# Reading an antibody interface on an OmpR/PhoB-type domain

The starting design was an antibody Fv that sat across the strands and loops of an OmpR/PhoB-type domain-containing protein from Yersiniaceae, with its light chain reaching the neighboring helices. Every structure and binding effect described here was computed, and none was measured.

Target sequence: MENRLFGFLLDEGIQLDIANKRIMRYQAETPESAMYLRIVTLSDIQLRLLLLLLTNKPGDVILKNDIMMNMLSEDGKELLSSNQKLWYLMKVLRKKLSSIGMEEGFISNAYGVGYFVNAHNVSPIFI

Starting Fv: VH: EVKLQESGPGLVAPSQSLSITCTVSGFSFTVHITNWVRQPPGKGLEWLGMIVNEDTRVYNSALKSRLSISKDNSKSQVFLKMNSLQTDDTARYYCARPDVPGKLVITGYWGQGTSVTVSS VL: DIELTQSPASLAVSLGQRATISCRASKSLYEEDYNEMFWYQQKPGQPPKLLIYLGSKRYSGVPDRFWGSGSGTDFTLNIHPVEEEDAATYYCQHIYDYRTTFGAGTKLEIK

Co-folded model of the target and the binder:
């Protein structure tokens, strides 16, 4: 029986919802507070990049060229044609993740080589 | 505290193969970039290659036909193999691994190195 | 492939004075808002130690008398004031297109 991947559960109550292209954080400011929800919406390319990073082995660096080769349009063209375009996309993605309180180093650089996810929990959610 | 320790054969005959082991301790083995660097006596540093992840090794282009880098995560070890040794392969061989201060992955940890002499 | 030309091969500097070590790359190292240049210190019988990363950033525990400067193709490591423990060989290094290259080294002696 095949389960469908819904998203990912990350550290500190952060969830990725693939179908709705959004990342969410459930949070209470104090133990007595009501829970509240922060949401940020991802573009298609931001979601694809994040999924590529989250499905890589924890602590393993994904080479810049491998990221770009895995970021193809439907007709097989690279969506990221240069290291600078990848760097800019990472910058924008990091800013969105930061807006919901994700740790600054969640996506880490190995300069000259590539990127990796620096997180304690990356758990797929199936429905 | 991160510690790196190289171990190797010391003396090797020409045309034979070299195998060196880098053992890592005192640190989670979750960031798996390991570089190999050698230094001939009285000379500068020469990068040999690195293992980036389970699938990816990158080698110095001048040496790549003779080099192989592998790892065993269960033992926290990284291996360097070099074939067809010549006397000019005599050097001290180092492994080096990243330090991750905050959000940066930089090569901050070096072993003491192991001396290899290629002589008949 | 990028070549690194380090100069001088050696220099002698009096205590308290300034040492300047140059590294020239055959191709610009500026990418993604950084210069991919690193500086190492190596004392006799010891492994290299990282001093400077990304052209100008000081590694943890490195005194502020060490600083890197330069951009593109021309980089310097500066030491001021020079102290007795600074006697060592200094290497520049870059990482470009997944490959690492070291400069030939500069030996600093205290006179």
């Amino acid at each position: 029986m095949e389960n469908r991947l819904f998203g990912f559960l990350l550290d500190e109550g952060i969830q990725l919802d693939i179908a709705n292209k959004r990342i969410m954080r459930y949070q209470a400011e104090t133990p007595e507070s009501a829970m509240y929800l922060r949401i940020v919406t991802l573009s298609d390319i931001q979601l694809r990049l994040l999924l590529l990073l989250l499905t890589n082995k924890p602590g393993d660096v994904i080479l810049k060229n491998d990221i770009m080769m895995n970021m193809l349009s439907e007709d097989g063209k690279e969506l990221l044609s240069s290291n600078q375009k990848l760097w800019y996309l990472m910058k924008v993605l990091r800013k969105k993740l930061s807006s919901i309180g994700m740790e600054e180093g969640f996506i880490s650089n190995a300069y000259g080589v590539g990127y990796f996810v620096n997180a304690h929990n990356v758990s797929p959610i199936f429905i | 505290e991160v510690k790196l320790q190289e171990s190797g054969p010391g003396l090797v005959a020409p045309s034979q193969s070299l195998s060196i082991t880098c053992t890592v301790s005192g640190f989670s083995f979750t960031v798996h970039i390991t570089n190999w660097v050698r230094q001939p006596p009285g000379k500068g540093l020469e990068w040999l290659g690195m293992i980036v992840n389970e699938d990816t090794r990158v080698y110095n282009s001048a040496l790549k036909s003779r080099l192989s880098i592998s790892k065993d995560n269960s033992k926290s070890q990284v291996f360097l193999k070099m074939n067809s040794l010549q006397t000019d392969d005599t050097a001290r061989y180092y492994c080096a691994r990243p330090d991750v201060p905050g959000k940066l992955v930089i090569t901050g940890y070096w072993g003491q190195g192991t001396s290899v002499t290629v002589s008949s | 492939d990028i070549e690194l030309t380090q100069s001088p091969a050696s220099l002698a500097v009096s205590l308290g004075q300034r040492a300047t070590i140059s590294c020239r790359a055959s191709k610009s190292l500026y990418e993604e808002d950084y210069n991919e240049m690193f500086w190492y210190q190596q004392k006799p019988g010891q492994p290299p130690k990282l001093l400077i990363y990304l052209g100008s950033k000081r590694y943890s525990g490195v005194p502020d008398r060490f600083w890197g400067s330069g951009s593109g193709t021309d980089f310097t490591l500066n030491i001021h004031p020079v102290e007795e423990e600074d006697a060592a060989t200094y290497y520049c290094q870059h990482i470009y297109d997944y490959r690492t290259t070291f400069g030939a080294g500069t030996k600093l002696e205290i006179k």

Numbering runs sequentially along each chain and follows no antibody scheme. Heavy-chain CDR-H1 and CDR-H2 covered the target's K57 to L63 stretch, while CDR-H3 lay along target N109 to Y111 and formed a salt bridge with E104. Light-chain CDR-L1 met target K64, W87 and Y111, and CDR-L3 rested around target L63, N65, G112 and V113.

## The central strands and their flanking loops

Design 1 combined heavy-chain N53V and V105A with light-chain L54F, and was computed to be unfavorable. Heavy-chain N53 had hydrogen-bonded to the backbone of target V61, which a valine side chain cannot do. Heavy-chain V105 had packed against target N109, A110 and F116, where alanine would fill less space, and light-chain L54 had touched target Y111. The variant could not be placed reliably, so these losses were only inferred.

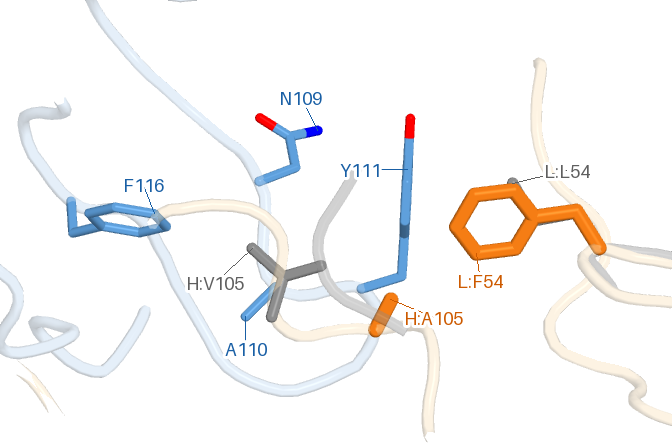
Heavy-chain V105A and light-chain L54F are overlaid on the earlier pose near target N109, Y111 and F116, with old side chains gray, new ones orange and target residues blue. Dashes in these pictures mark polar contacts in a single prediction; some don't hold up in repeat predictions, and the text doesn't count them.

Design 2, with heavy-chain N53F and light-chain Y34W and Y98P, was predicted to diminish binding. Light-chain Y34 had leaned on target Y111, while light-chain Y98 had covered target L63 and V113 and hydrogen-bonded to N65. No dependable pose emerged, but proline lacks tyrosine's reach and hydroxyl, and phenylalanine could not reproduce the side-chain hydrogen bond of heavy-chain N53.

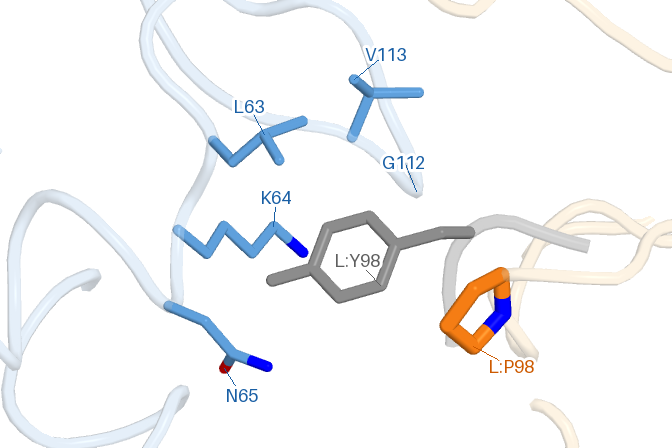
Light-chain Y98P is overlaid on the earlier pose beside target L63, N65 and V113.

Heavy-chain T30S, H32F and K103H made design 3 inferior by the score. The first two positions had only grazed the loop around target G59, whereas heavy-chain K103 had paired with target E104. Histidine is shorter and mostly neutral, making a lost salt bridge the likeliest cost, though the new geometry was uncertain.

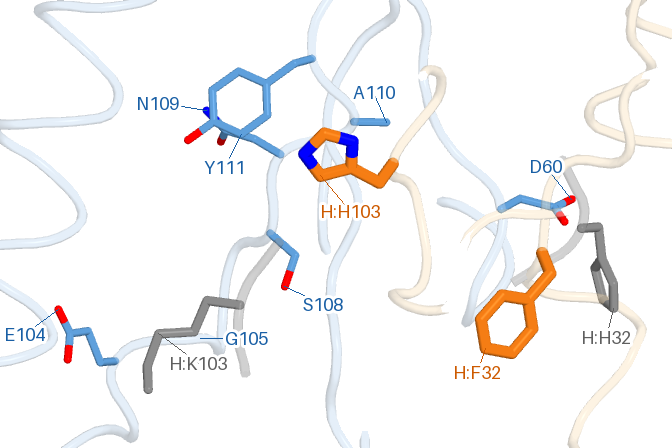
Heavy-chain K103H and H32F are superimposed on the earlier pose, with target D60, E104 and N109.

Design 4 brought heavy-chain T30Q and I33Y together with light-chain E32M and was expected to reduce affinity. Methionine would forfeit the salt bridge from light-chain E32 to target K64, and tyrosine might crowd the spot where heavy-chain I33 had met target V61. Neither idea could be checked against a trustworthy pose. The starting design remained the incumbent, meaning the best so far.

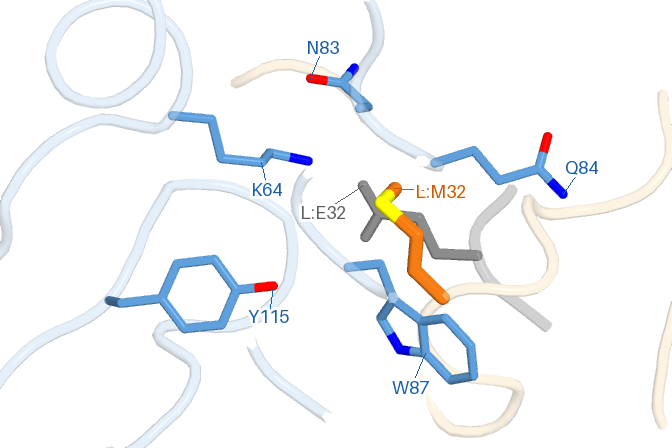
Light-chain E32M is shown with target K64, Q84 and W87.

## The light-chain loops and the CDR-H3 tip

Design 5 carried light-chain Y34T alone and was predicted to boost binding. The tyrosine had packed against target Y111, which threonine only brushed. Light-chain E36 now lay against that ring, while light-chain E32 lost a backbone hydrogen bond to target Q84. The smaller side chain may have let its neighbors settle more comfortably, so an aromatic contact need not be worth keeping. This design became the incumbent.

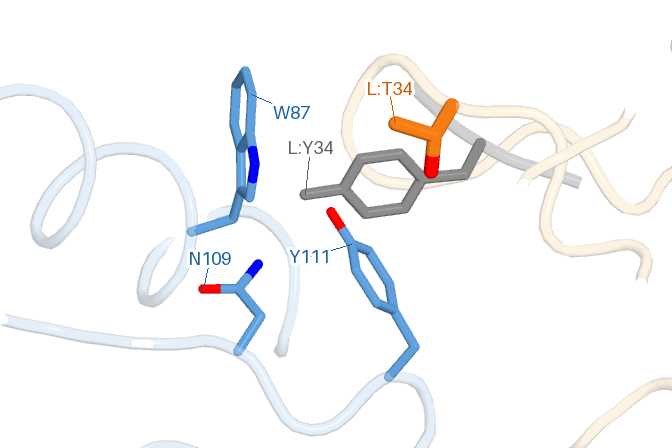
Light-chain Y34T is shown near target W87, N109 and Y111.

In design 6, light-chain D33N, I95G and Y98L were predicted to be severely damaging. The original residues had contacted target W87, G112 and the patch around N65, respectively. The edits removed a charge, a branched hydrophobic side chain and a hydrogen-bonding ring at once. That plausibly undermined the light chain's footing, although no reliable complex was obtained.

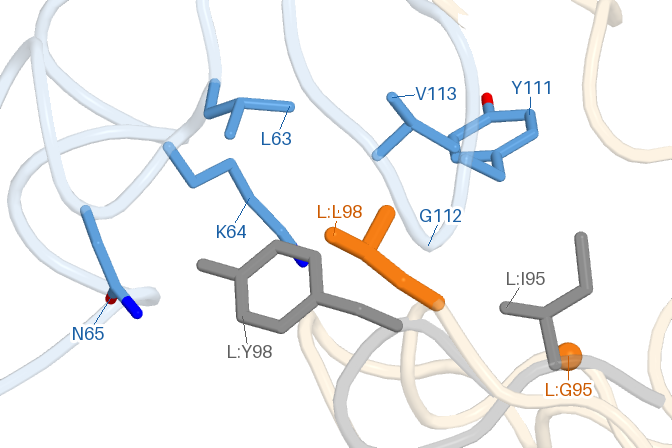
Light-chain Y98L and I95G appear with target L63, N65, G112 and V113.

Heavy-chain K103L, the only edit in design 7, was computed to be strongly unfavorable. In the incumbent, the lysine lay against target E104 and G105, close to the like-charged R94, and shared a backbone hydrogen bond with target N109. Leucine left the pose unresolved. Since it could in principle keep that backbone bond, the result suggested a need for a long, positive side chain near target E104.

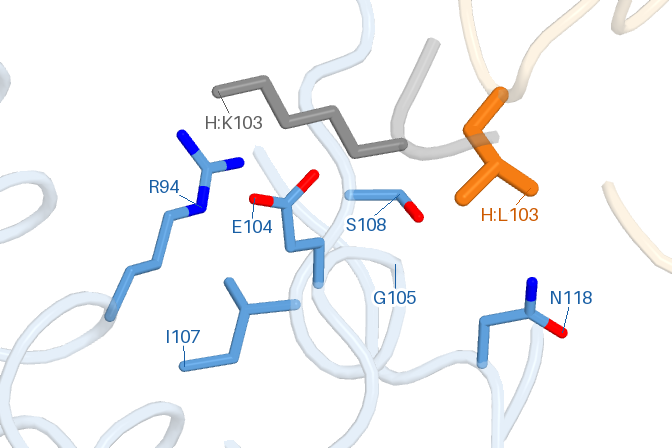
Heavy-chain K103L is shown among target R94, E104 and G105.

Design 8 paired light-chain D33L with T34F and was expected to reduce affinity sharply. Light-chain D33 had rested on target W87, and light-chain T34 had skimmed target Y111. Hydrophobic replacements might seem natural beside two aromatic rings, yet they gave no convincing pose. Phenylalanine may have restored the bulk shed in design 5, but its effect could not be separated from the lost aspartate.

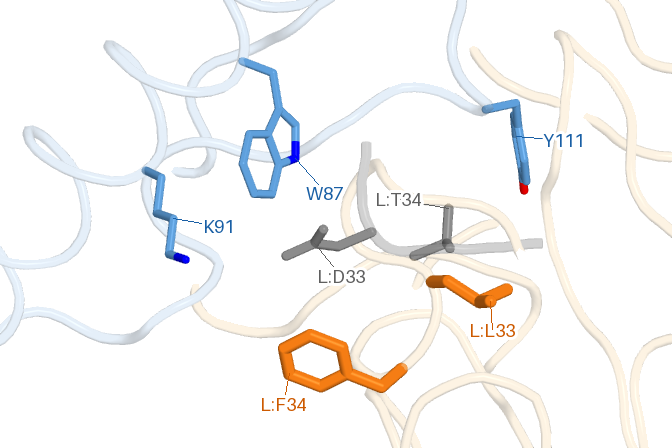
Light-chain D33L and T34F are drawn with target W87, K91 and Y111.

Design 9, heavy-chain K103R, was predicted to be tolerated, with essentially no change. Arginine kept the backbone bond to target N109 and formed a salt bridge with E104, still close to R94. Light-chain Y98 also gained a backbone bond to target G112. The contrast with leucine supported a role for positive charge here, but the extra bonds brought no clear benefit, and design 5 stayed the incumbent.

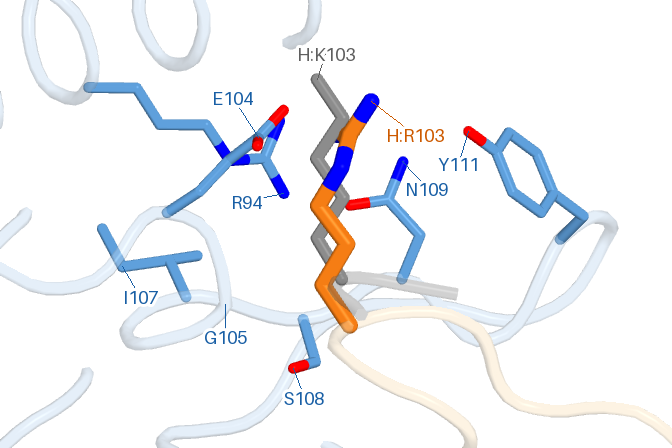
Heavy-chain K103R is shown beside target R94, E104, S108 and N109.

## The surface from target K57 to D66

Heavy-chain N53G and light-chain E32M left design 10 far inferior by the score. Glycine would give up the asparagine's packing on target D60 and its bond to the V61 backbone, while loosening the loop. Methionine again removed the charged partner of target K64. With the pose uncertain, either edit or both could have been responsible.

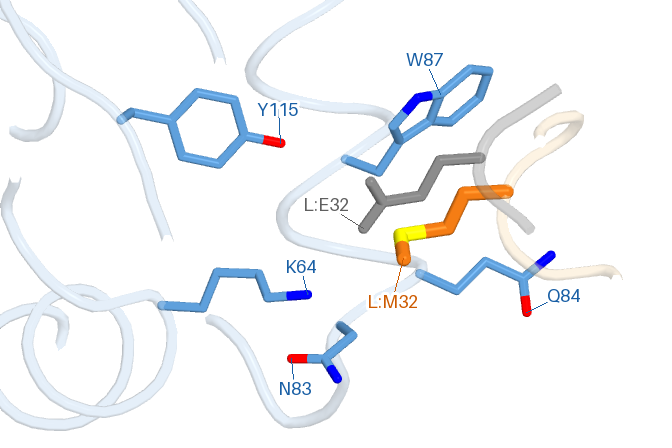
Light-chain E32M appears near target K64, N83 and W87.

Design 11 combined heavy-chain T30S with light-chain E32P and Y98F, and was predicted to diminish binding greatly. Heavy-chain T30 had been peripheral, but light-chain E32 had paired with target K64 and bonded through its backbone to W87. Proline would erase that charge and constrain the backbone, while phenylalanine lacks the hydroxyl available to target N65. These remained inferences, as the complex was poorly defined.

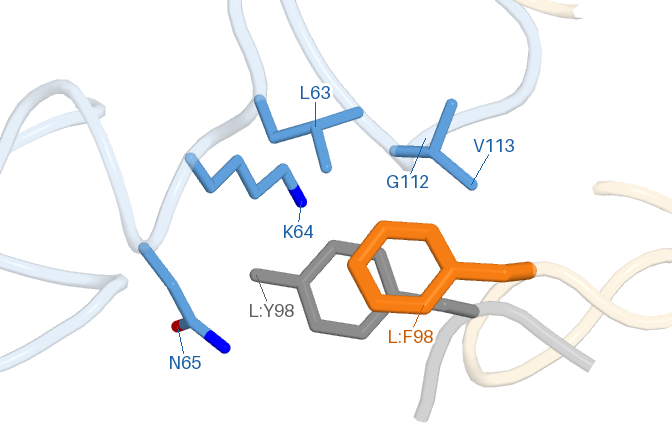
Light-chain Y98F is shown with target L63, N65 and V113.

For design 12, heavy-chain I33E and T56N plus light-chain T34L were computed to be highly unfavorable. The two heavy-chain residues had packed against target V61 and L63, respectively, and the light-chain threonine had hardly met target Y111. Burying glutamate against valine would cost hydration without supplying a countercharge. That made heavy-chain I33E a reasonable suspect, although no secure pose confirmed it.

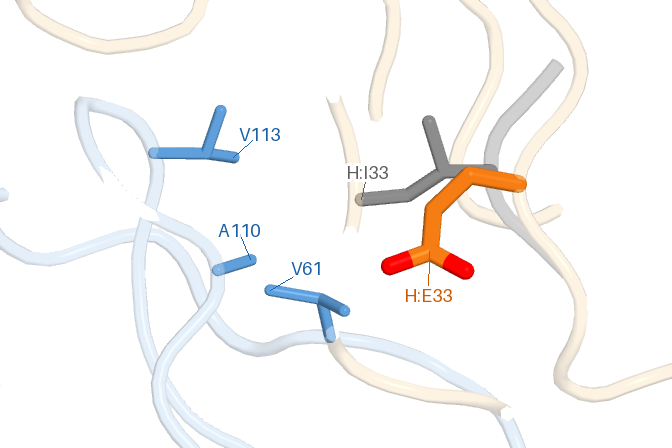
Heavy-chain I33E is overlaid on the earlier pose near target V61, A110 and V113.

Design 13 introduced heavy-chain T30N, H32N and E54D and was expected to enhance affinity. Heavy-chain N30 stayed peripheral, and heavy-chain N32 preserved the histidine's hydrogen bonds to target G59 and D60. Heavy-chain D54 kept the salt bridge to target K57 while, in this model, no longer sitting close to the like-charged D60. The shorter acid may have eased repulsion, though no edit was isolated.

Packing also redistributed. Heavy-chain F29, I33 and L104 picked up target F116, V113 and N109, respectively, while heavy-chain V52 and V105 lost some contacts. All three edits passed into the new incumbent.

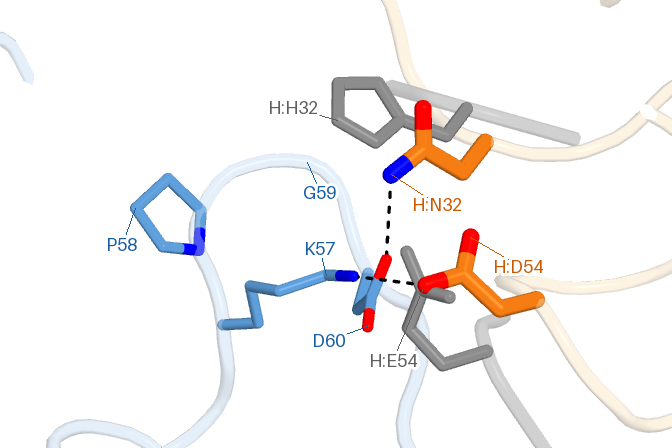
Heavy-chain H32N and E54D are shown along target K57, P58, G59 and D60.

Heavy-chain T56D with light-chain E36Y, design 14, was predicted to be advantageous. The aspartate retained threonine's contact with target L63 but approached the negative D66. The light-chain position merely traded glancing contacts with target K64 and G112 for one with N109. These local contacts did not explain the gain.

The pose shifted, however. Heavy-chain I33 and M50 now packed against target Y111, and heavy-chain N32 bonded to the backbone of target P58, while some packing on target V113 and F116 disappeared. Better seating of target Y111 may have outweighed the repulsion. Both edits were carried forward.

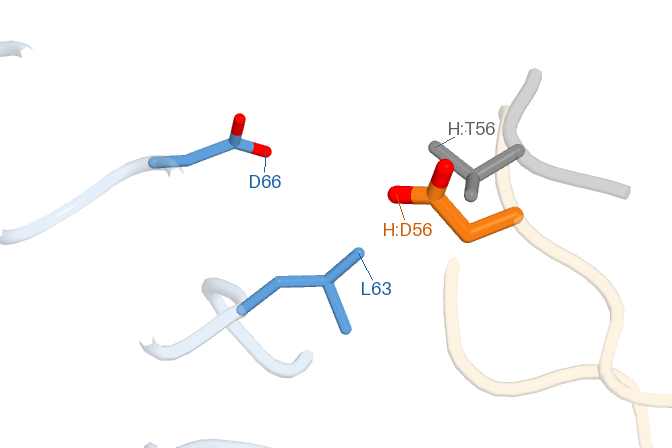
Heavy-chain T56D is drawn beside target L63 and D66.

## CDR-H3 and CDR-L3 around target N109 to V113

Design 15 joined heavy-chain K103R and L104F to light-chain Y98D and was superior by the score. Arginine retained lysine's salt bridge to target E104 and backbone bond to N109, adding another hydrogen bond to N109. Phenylalanine lay against that same target residue, as leucine had.

Light-chain Y98 had by then only marginal contact with target L63 and V113, so its ring was probably cheap to lose. The aspartate made no stable contact, but neighboring light-chain D97 gained a bond to the backbone of target V113. Heavy-chain D54 lost a backbone bond to target D60. Since heavy-chain K103R alone had been neutral in an earlier background, the credit belonged to the combination, which became the incumbent.

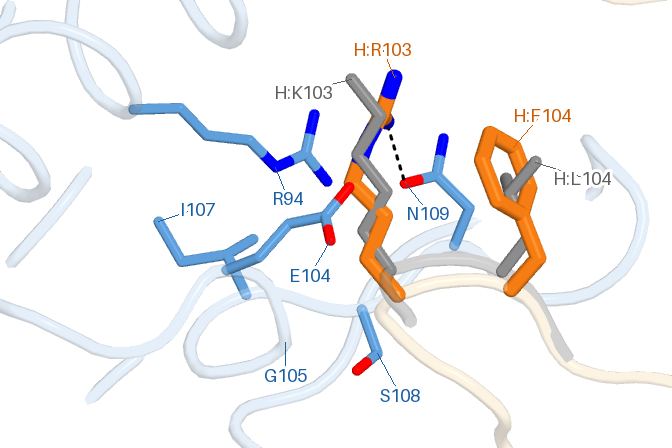
Heavy-chain K103R and L104F are shown with target R94, E104 and N109.

Light-chain I95T, design 16, was expected to reduce affinity. Threonine still touched target Y111 and added a backbone bond to G112, and light-chain Y36 also reached target Y111. However, light-chain Y96 lost its packing on target G112, and light-chain D97 lost both its salt bridge to target K64 and its backbone bond to Y111. A local gain apparently disturbed the rest of the loop, and the edit was not kept.

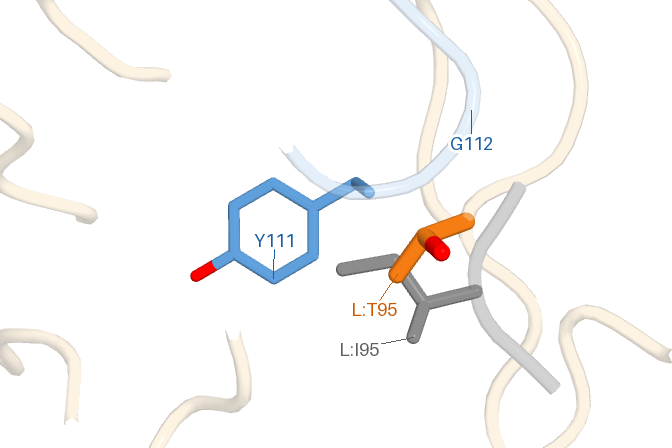
Light-chain I95T is shown next to target Y111 and G112.

## The assembled interface

Design 15 was the best overall, far superior to the start by the score and with a confidently predicted interface. It carried heavy-chain T30N, H32N, E54D, T56D, K103R and L104F, plus light-chain Y34T, E36Y and Y98D.

Its sequence: VH: EVKLQESGPGLVAPSQSLSITCTVSGFSFNVNITNWVRQPPGKGLEWLGMIVNDDDRVYNSALKSRLSISKDNSKSQVFLKMNSLQTDDTARYYCARPDVPGRFVITGYWGQGTSVTVSS VL: DIELTQSPASLAVSLGQRATISCRASKSLYEEDTNYMFWYQQKPGQPPKLLIYLGSKRYSGVPDRFWGSGSGTDFTLNIHPVEEEDAATYYCQHIYDDRTTFGAGTKLEIK

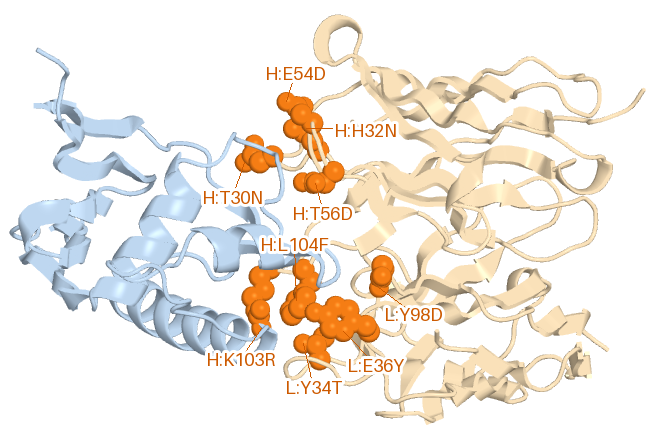
The whole final complex shows the target in pale blue, the binder in pale orange and the side chains that differ from the start as orange spheres.

The predictions favored a hydrophobic center over target V61, Y111 and F116, supplied by heavy-chain V31, I33, M50, V52, V100 and V105 and light-chain I95. Backbone hydrogen bonds to target G59, V61, N109 and Y111 aligned the loops around it. At the rim, the favored model had complementary charges: heavy-chain D54 for target K57, heavy-chain K71 for target D60, light-chain D97 for target K64 and light-chain D33 for target K91.

Single edits gave the clearest predicted preferences: lysine or arginine at heavy-chain 103 facing target E104, threonine over tyrosine at light-chain 34, and isoleucine over threonine at light-chain 95. Combined edits more tentatively favored compact polar residues at heavy-chain 32, 53 and 54. They argued against charge or extra bulk at heavy-chain 33, large hydrophobic residues at light-chain 34, and removing the acids at light-chain 32 and 33. Light-chain Y98 appeared dispensable once its contacts had faded, so each position was best judged in the current pose.